Redesigning a minibinder against a bacterial HEPN domain-containing protein

The starting design was a 67-residue minibinder that laid two helices across a largely helical face of a bacterial HEPN domain-containing protein. All structures and outcomes described here were predicted by computer, and none was measured.

Target sequence: MGDLICYQGRVKSKTLTWLELAKNDLEFAKEILENKKRPHYAAHFCHQAVEKLFKAVIQEKTNDIPLRTHNFKLLCQQAKINIPEERMKWLLSLSPHYIGTKYPEDVFKLYKQYSQRFTETLYKQTKEFFEWLKTSYLK

Starting binder sequence: DDDDDYEIIIEFIRFLRDRRRKYGAQLKRLEKELDKDSSEEIKEAIYELRQLLEMLEFFKEELEEEA

In silico complex, binder last:
């Protein structure tokens, strides 16, 4: 009798897959910050953790396949949920932290824009939003 | 704020490698499930995990060039 069976009584099994992936990214962001090596990588995984959590919400609340997008407005629309205005402002401020380039010179420039302290604050805000979204829509 | 410590960078590269191995194992498990059940939901999770693994490889290579 595993946790997965109890969870299936509350959420869909495919939702658990997305939720596991989202939790892994959030924990990975924390581990990167604890190693203090490349905070911009941690910021990227903060973005990815929330994105995957929205995909879990989409999977749970709809019969749709989550869109392949990094656009939080589209993911909110697909999830058919309403996010309070202040939380939406924060969520959209998370968008620039996705690293979409594979050019090392661009990533190095991003690296210079991130301090450890800024990114620790971002992680805390991300974890708070993550837990709010999960509790609100996935229980 | 000098982060040119090569030993610390090399340990972080090893950390990234260990995480790639962990997610690679998760990917293999999902691929086996897809072979048994051709679910579109599993396909999307596999796509995301492959994107993650590609990004981790890019980060590792970037650090190796700077080390």
């Amino acid at each position: 009798m595993g946790d997965l069976i109890c969870y299936q009584g509350r959420v869909k099994s495919k939702t658990l897959t997305w939720l596991e992936l989202a939790k892994n990214d959030l924990e990975f962001a924390k581990e990167i910050l604890e190693n203090k090596k490349r905070p911009h990588y941690a910021a990227h995984f903060c973005h990815q953790a929330v994105e995957k959590l929205f995909k879990a919400v989409i999977q749970e609340k709809t019969n749709d396949i989550p869109l392949r997008t990094h656009n939080f407005k589209l993911l909110c629309q697909q999830a058919k949920i309403n996010i309070p205005e202040e939380r939406m402002k924060w969520l959209l401020s998370l968008s620039p932290h996705y690293i979409g380039t594979k050019y090392p010179e661009d990533v190095f420039k991003l690296y210079k824009q991130y301090s450890q302290r800024f990114t620790e604050t971002l992680y805390k805000q991300t974890k708070e939003f993550f837990e709010w979204l999960k509790t609100s829509y996935l229980k | 704020d000098d982060d040119d410590d090569y030993e610390i960078i090399i340990e972080f590269i090893r950390f990234l490698r260990d995480r790639r191995r962990k997610y690679g194992a998760q990917l293999k498990r999902l691929e086996k499930e897809l072979d048994k059940d051709s679910s579109e939901e599993i396909k999307e999770a596999i796509y995301e995990l492959r994107q993650l693994l590609e990004m981790l490889e890019f980060f590792k290579e970037e650090l190796e060039e700077e080390a």

On the binder's first helix, F12, F15, L16 and R19 covered the target from F28 to Y41. The second helix ran from target I65 and R68, past W18 and F45, to Y41 and R38, with mostly hydrophobic contacts in the middle and glutamates toward either end. Each trial made replacements in the best binder so far, called the current lead.

Trial 1 made I8K+E44R, and the design ranked lower than the start. Binder I8 had rested against target K37, while binder E44 had touched target I65 and formed a salt bridge with R68. The variant could not be placed reliably on the target, so neither replacement could be singled out.

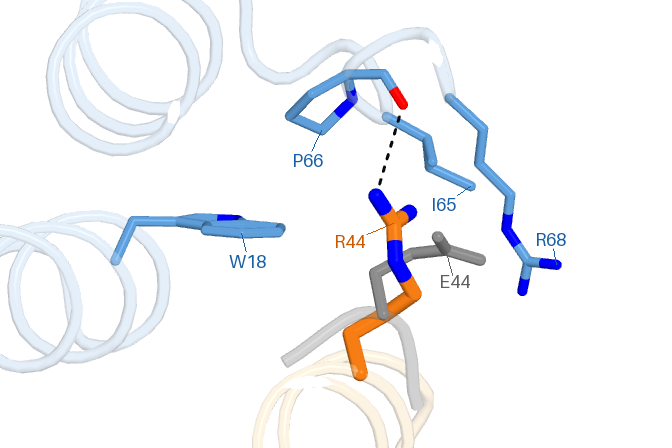
E44R near target W18, I65, P66 and R68, with the old side chain gray, the new one orange and target residues blue. These views use one predicted model apiece and draw its polar contacts as dashes; the description keeps to bonds found in a majority of the models.

Trial 2, E41L+E62Q, left the ranking about level. Binder L41 met target K14, Q59 and I65 just as the glutamate had. Binder Q62 gave up the hydrogen bond to target Y41, but one appeared between binder Y23 and target D25, perhaps compensating. The start remained the current lead.

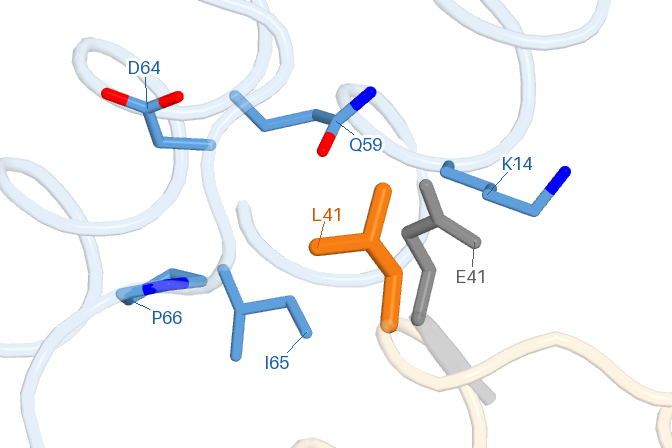
E41L beside target K14, Q59 and I65.

With L63R in trial 3, the modelled interface deteriorated sharply. The leucine had lain against target R38 and Y41. No dependable arrangement emerged for the variant, but exchanging a hydrophobic contact for a positive charge beside target R38 was a plausible cause.

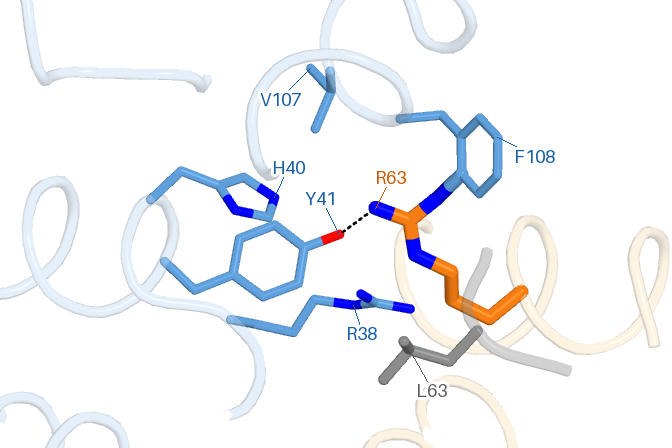
L63R beside target R38 and Y41.

Trial 4 introduced E44F+F59W and ranked lower. It removed the binder's salt bridge to target R68 and enlarged the ring that had fitted among target Y41, F45 and I99. Either might have mattered, but the predicted complex was too uncertain to tell.

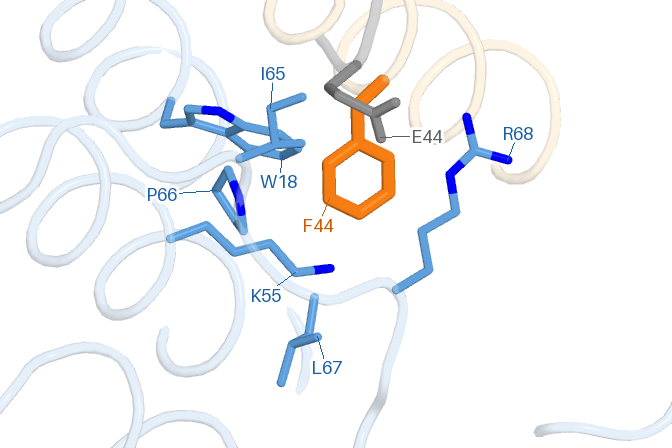
E44F among target W18, I65 and R68.

In trial 5, E48K+L52I lowered the ranking. Binder E48 had sat against target W18, between the like charge of E51 and the opposite charge of K55, and binder L52 had touched target F45. Lysine might simply have exchanged one repulsion for another, though no trustworthy placement was available to separate its effect from the isoleucine's.

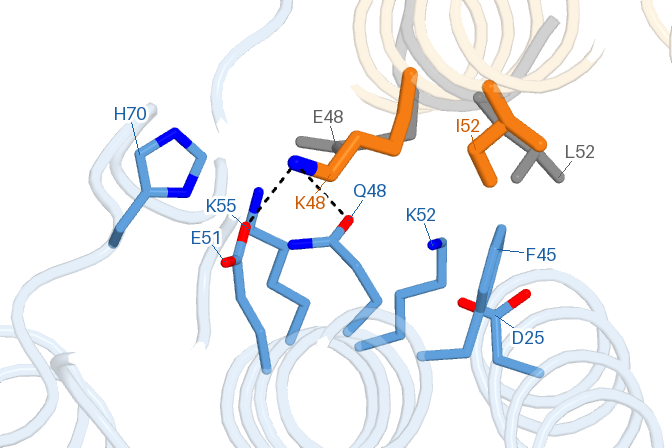
E48K and L52I with target F45, E51 and K55.

Trial 6 made A45L, and the modelled interface improved greatly. The alanine had only grazed target T17, W18 and L21, whereas the leucine settled against K14, T17 and W18. The larger hydrophobic side chain probably filled space that a methyl group had left open. Binder E33 also gained a salt bridge to target K14, while binder Y23 lost its hydrogen bond to the backbone of target N24. This design became the current lead.

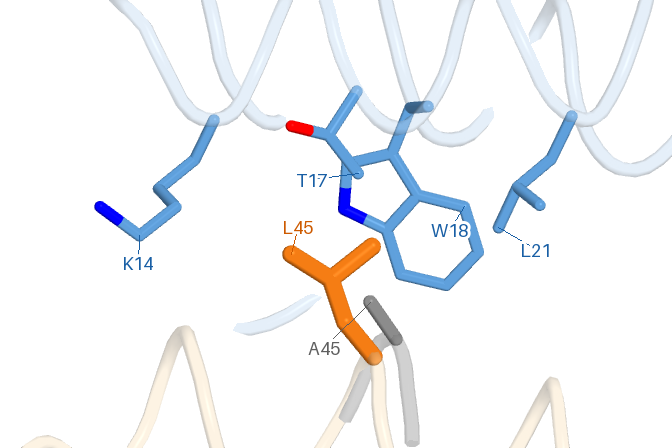
A45L with target K14, T17, W18 and L21.

F12T+E44R, in trial 7, ranked far below the new lead. Binder F12 had covered target I32 and N35, and binder E44 had paired with target R68. A small, polar threonine would be expected to cover less surface than the ring, but the variant's position was unresolved and the replacements came together.

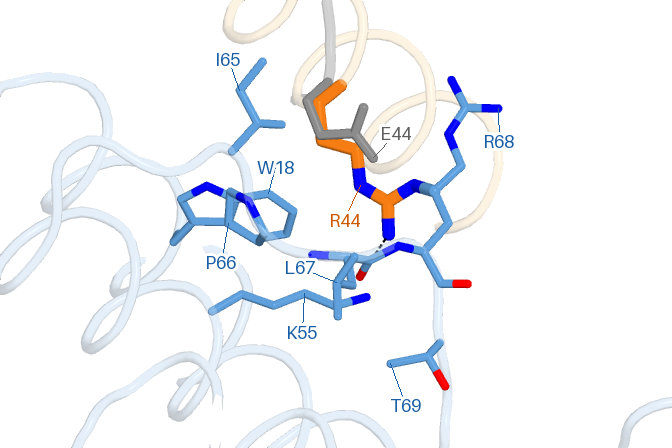
E44R with target W18, K55, I65 and R68.

Trial 8 tested E44T, and the ranking hardly moved. The threonine kept contact with target W18 and I65 while losing the salt bridge to R68, which suggested that this bridge was dispensable. The replacement was not carried forward.

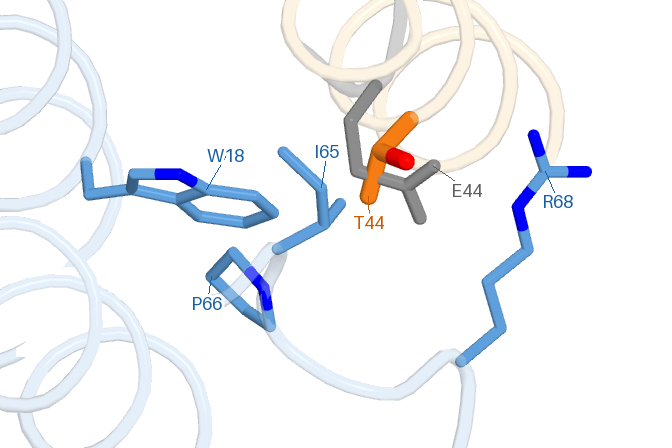
E44T near target W18, I65 and R68.

Trial 9 made E44R alone, which ranked lower. The arginine lay along target W18, I65 and R68 and hydrogen-bonded to the backbone of P66 and L67, but it also brought positive charge close to K55 and R68. Elsewhere, binder D5 lost its salt bridge to target K37. In this design the costs apparently outweighed the new bonds.

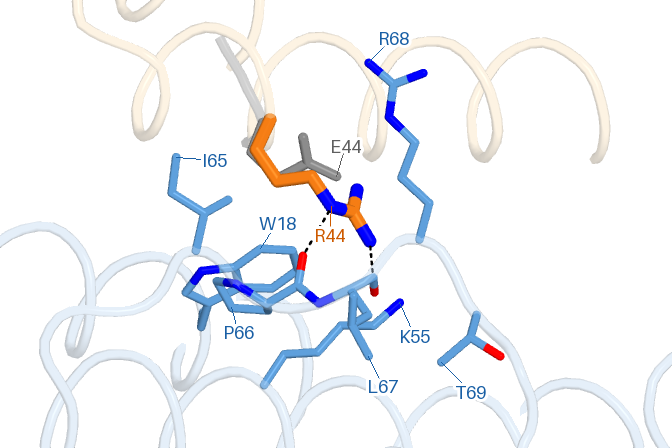
E44R with target K55, P66, L67 and R68.

The modelled interface deteriorated greatly under E44A+Y47V+F59W in trial 10. Binder E44 and Y47 had both leaned on target R68, and binder F59 on target I32, R38 and Y41. The set trimmed side chains at one end and added bulk at the other, but gave no reliable structure from which to apportion the loss.

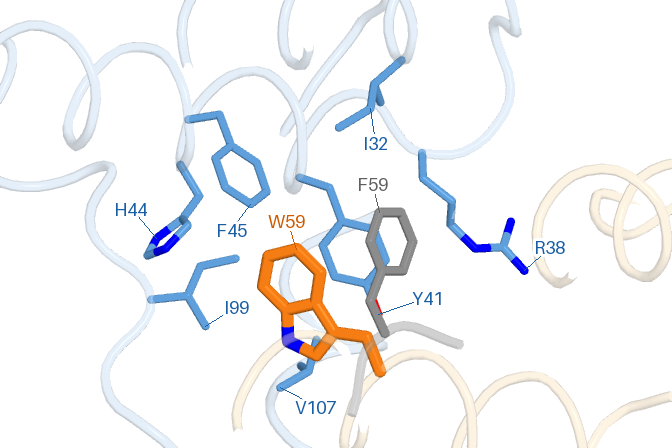
F59W among target I32, R38, Y41 and F45.

Trial 11 combined E33R+E44L+E62K and ranked far lower. These binder glutamates had bonded to target K14, R68 and Y41, respectively. New positive charges near target K14 and R38 could have been repelled, although the uncertain placement left this a conjecture.

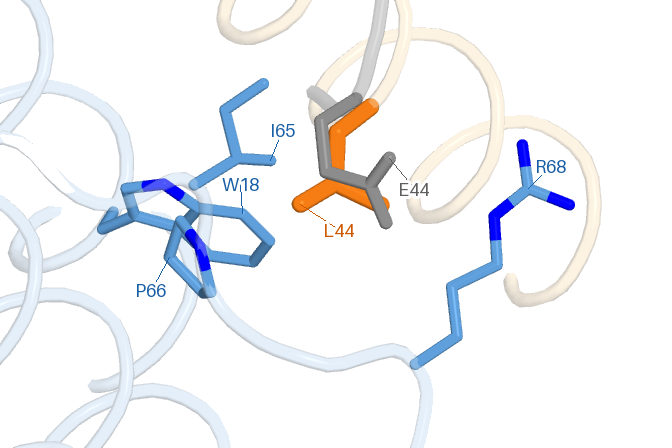
E44L near target W18, I65 and R68.

L49A made little difference to the ranking in trial 12. The leucine had touched target L21, and the alanine found no consistent partner, so that contact seemed to contribute little. Target K14 meanwhile switched its salt bridge from binder E33 to D37. The current lead still carried A45L alone.

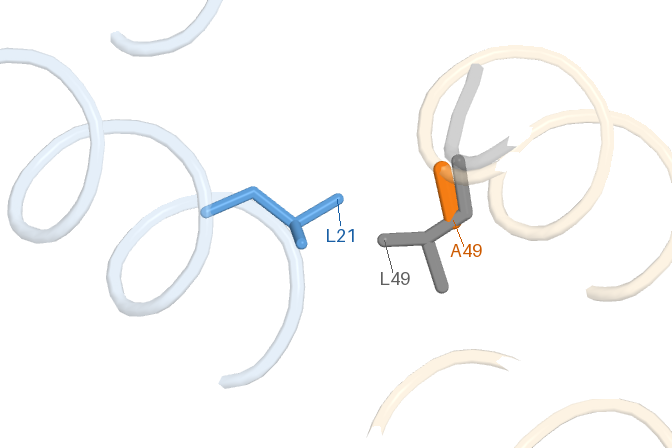
L49A opposite target L21.

Trial 13 brought in I8K+E62D, and the modelled interface improved. Binder position 8 traded its contact with target K37 for a backbone hydrogen bond to N35. Binder D62 kept the hydrogen bond to target Y41 and added a salt bridge to R38, so the shorter acid may have been better placed to reach both. Neither replacement was tested alone, and both joined A45L in the current lead.

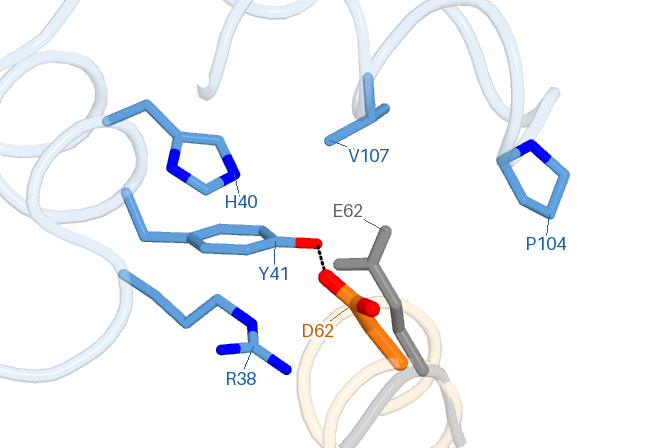
E62D beside target R38 and Y41.

In trial 14, E44R+F59L ranked far lower. Binder R44 reached the backbone of target P66 but replaced the salt bridge to R68 with a meeting of like charges. Binder L59 retained contact with target I32, R38 and Y41 but not F28, which binder F12 and R19 also lost. Thinner coverage of that ring may have contributed.

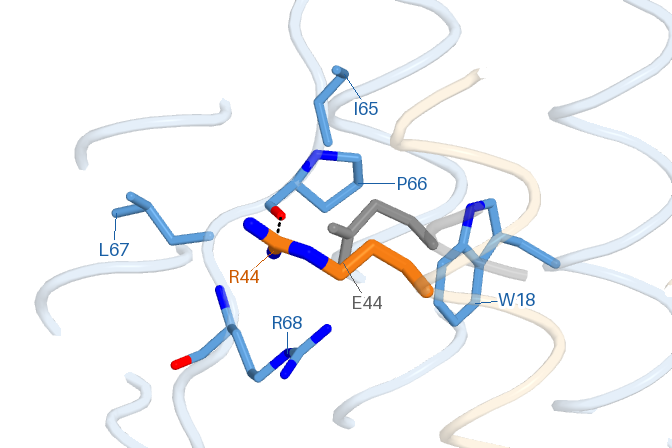
E44R alongside target W18, P66 and R68.

Y47D followed in trial 15, and the modelled interface deteriorated. The tyrosine had rested against target R68, which the aspartate scarcely reached. A broad ring seemed to suit that arginine better than a short side chain of opposite charge.

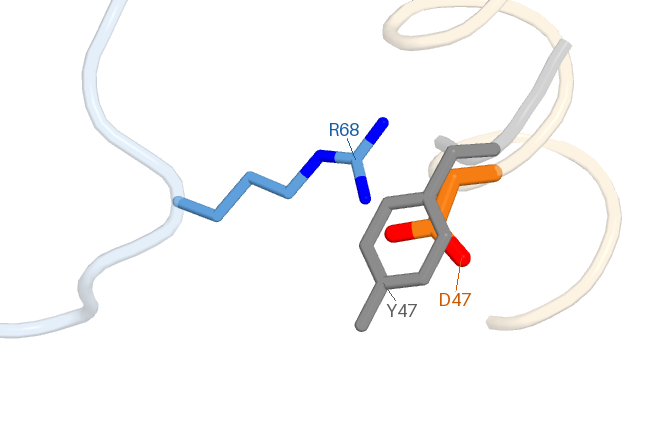
Y47D opposite target R68.

Trial 16, K22P, ranked lower. The lysine had only brushed target N24, and the proline made no lasting contact, so direct interactions explained little. Proline lacks the backbone hydrogen bond donor that a helix uses and may have disturbed the binder's first helix, consistent with the shifted contacts of its F12.

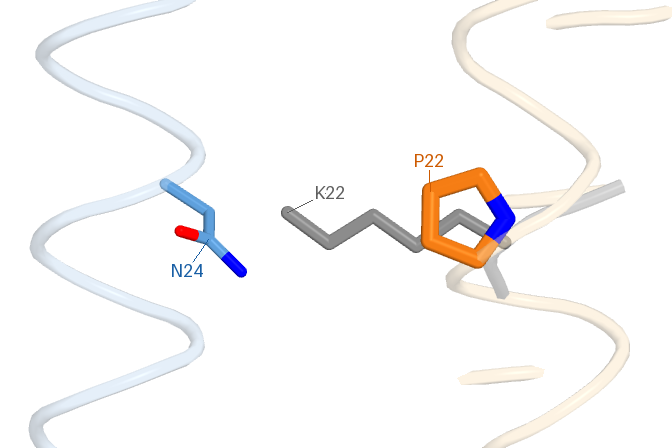
K22P near target N24.

With F15W+E33D+E44R, trial 17 ranked much lower. Binder W15 touched target F28 and E31 as before, but binder D33 lost the salt bridge to target K14. Binder R44 sat by the like charge of target R68 without hydrogen bonds to the neighbouring backbone. Binder R19 also changed partners from target E31 to E27, so several causes were possible.

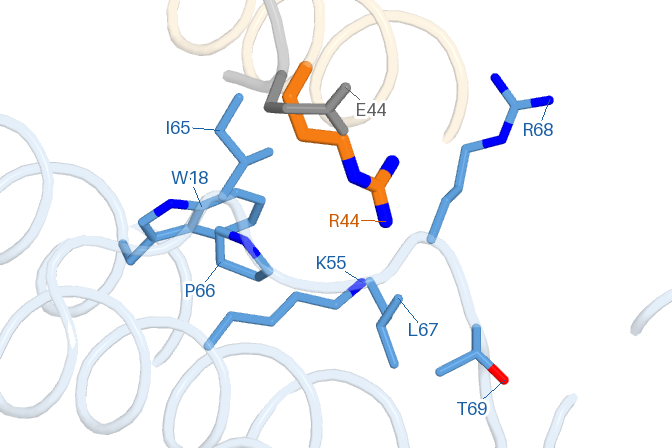
E44R amid target W18, K55 and R68.

Trial 18 made F15L+E41D+E44R, and the design ranked higher. Binder L15 kept contact with target E31 but left F28, and binder D41 stayed against target I65 but lost the hydrogen bond to Q59. Binder R44 lay against target W18, I65 and R68 and bonded to the backbone of P66 and L67, still close to positive K55 and R68. Binder E11 gained a hydrogen bond to target N35, and binder F12 shifted toward target R38 and Y41.

The arginine had made the same contacts in trial 9, so they alone could not explain the gain. Its value probably depended on the surrounding sequence. All three replacements entered the current lead.

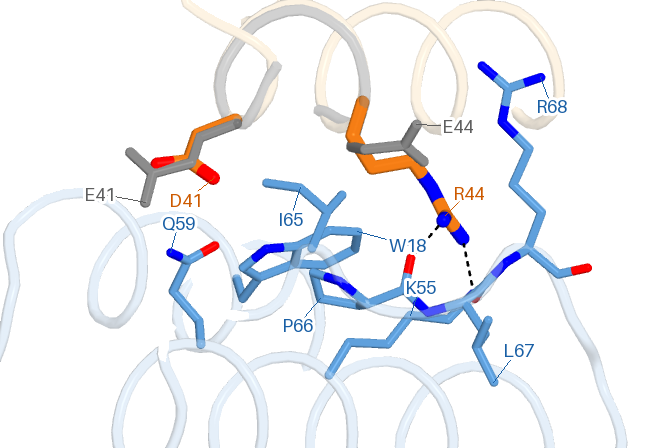
E44R and E41D with target W18, Q59, I65, P66, L67 and R68.

Trial 19 tested I42L and ranked about the same. Both isomers touched target K14, suggesting that the position of the branch mattered little. Binder D41 gained a hydrogen bond to target Q59 as binder R44 lost its bond to target L67. The current lead kept I42.

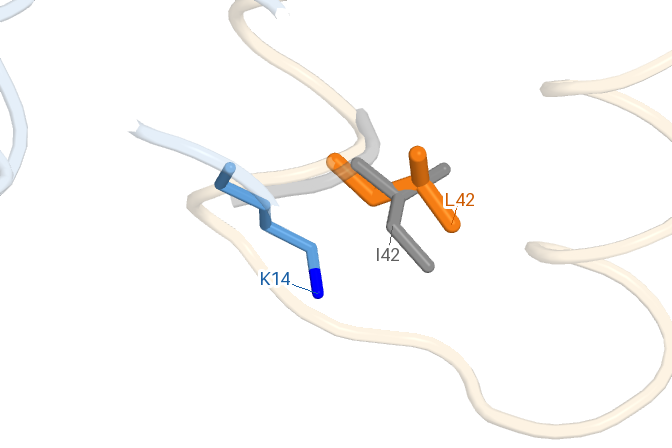
I42L beside target K14.

The best design overall came from trial 18. It carried I8K+F15L+E41D+E44R+A45L+E62D, ranked far higher than the start and had a confidently predicted interface.

Final binder sequence: DDDDDYEKIIEFIRLLRDRRRKYGAQLKRLEKELDKDSSEDIKRLIYELRQLLEMLEFFKEDLEEEA

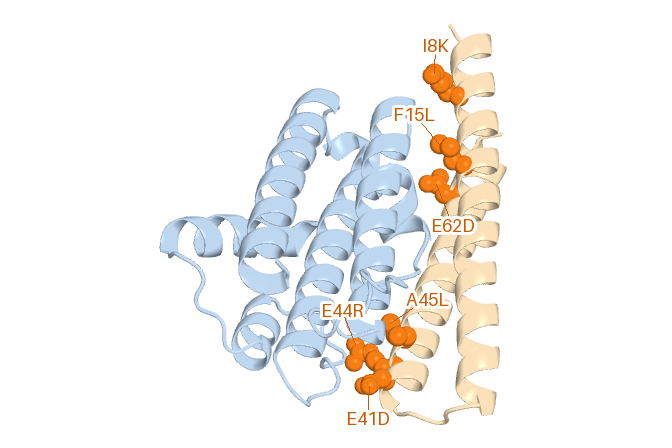
The final complex, with the target pale blue, the binder pale orange and side chains that differ from the start as orange spheres.

Against this target, the predictions most clearly favored leucine over alanine at binder position 45, supplying hydrophobic bulk beside target K14, T17 and W18. They also favored keeping an aromatic ring at binder position 47 against target R68, and leucine at 63 against target R38. Binder F12 and F59 carried much of the packing around target Y41, and every design that replaced either ranked lower, though always alongside other replacements.

Among polar contacts, the favored design had an acid at binder position 62 reaching target R38 and Y41, and glutamates at 33 and 48 paired with target K14 and K55. Binder K8 and D62 were supported only as a pair, and L15, D41 and R44 only as a set. Position 44 tolerated threonine, while arginine there ranked lower in every other setting tried, and positions 42 and 49 accepted modest changes. The predictions argued against proline within the binder's first helix, a short acid at 47, and positive charge at 63 beside target R38.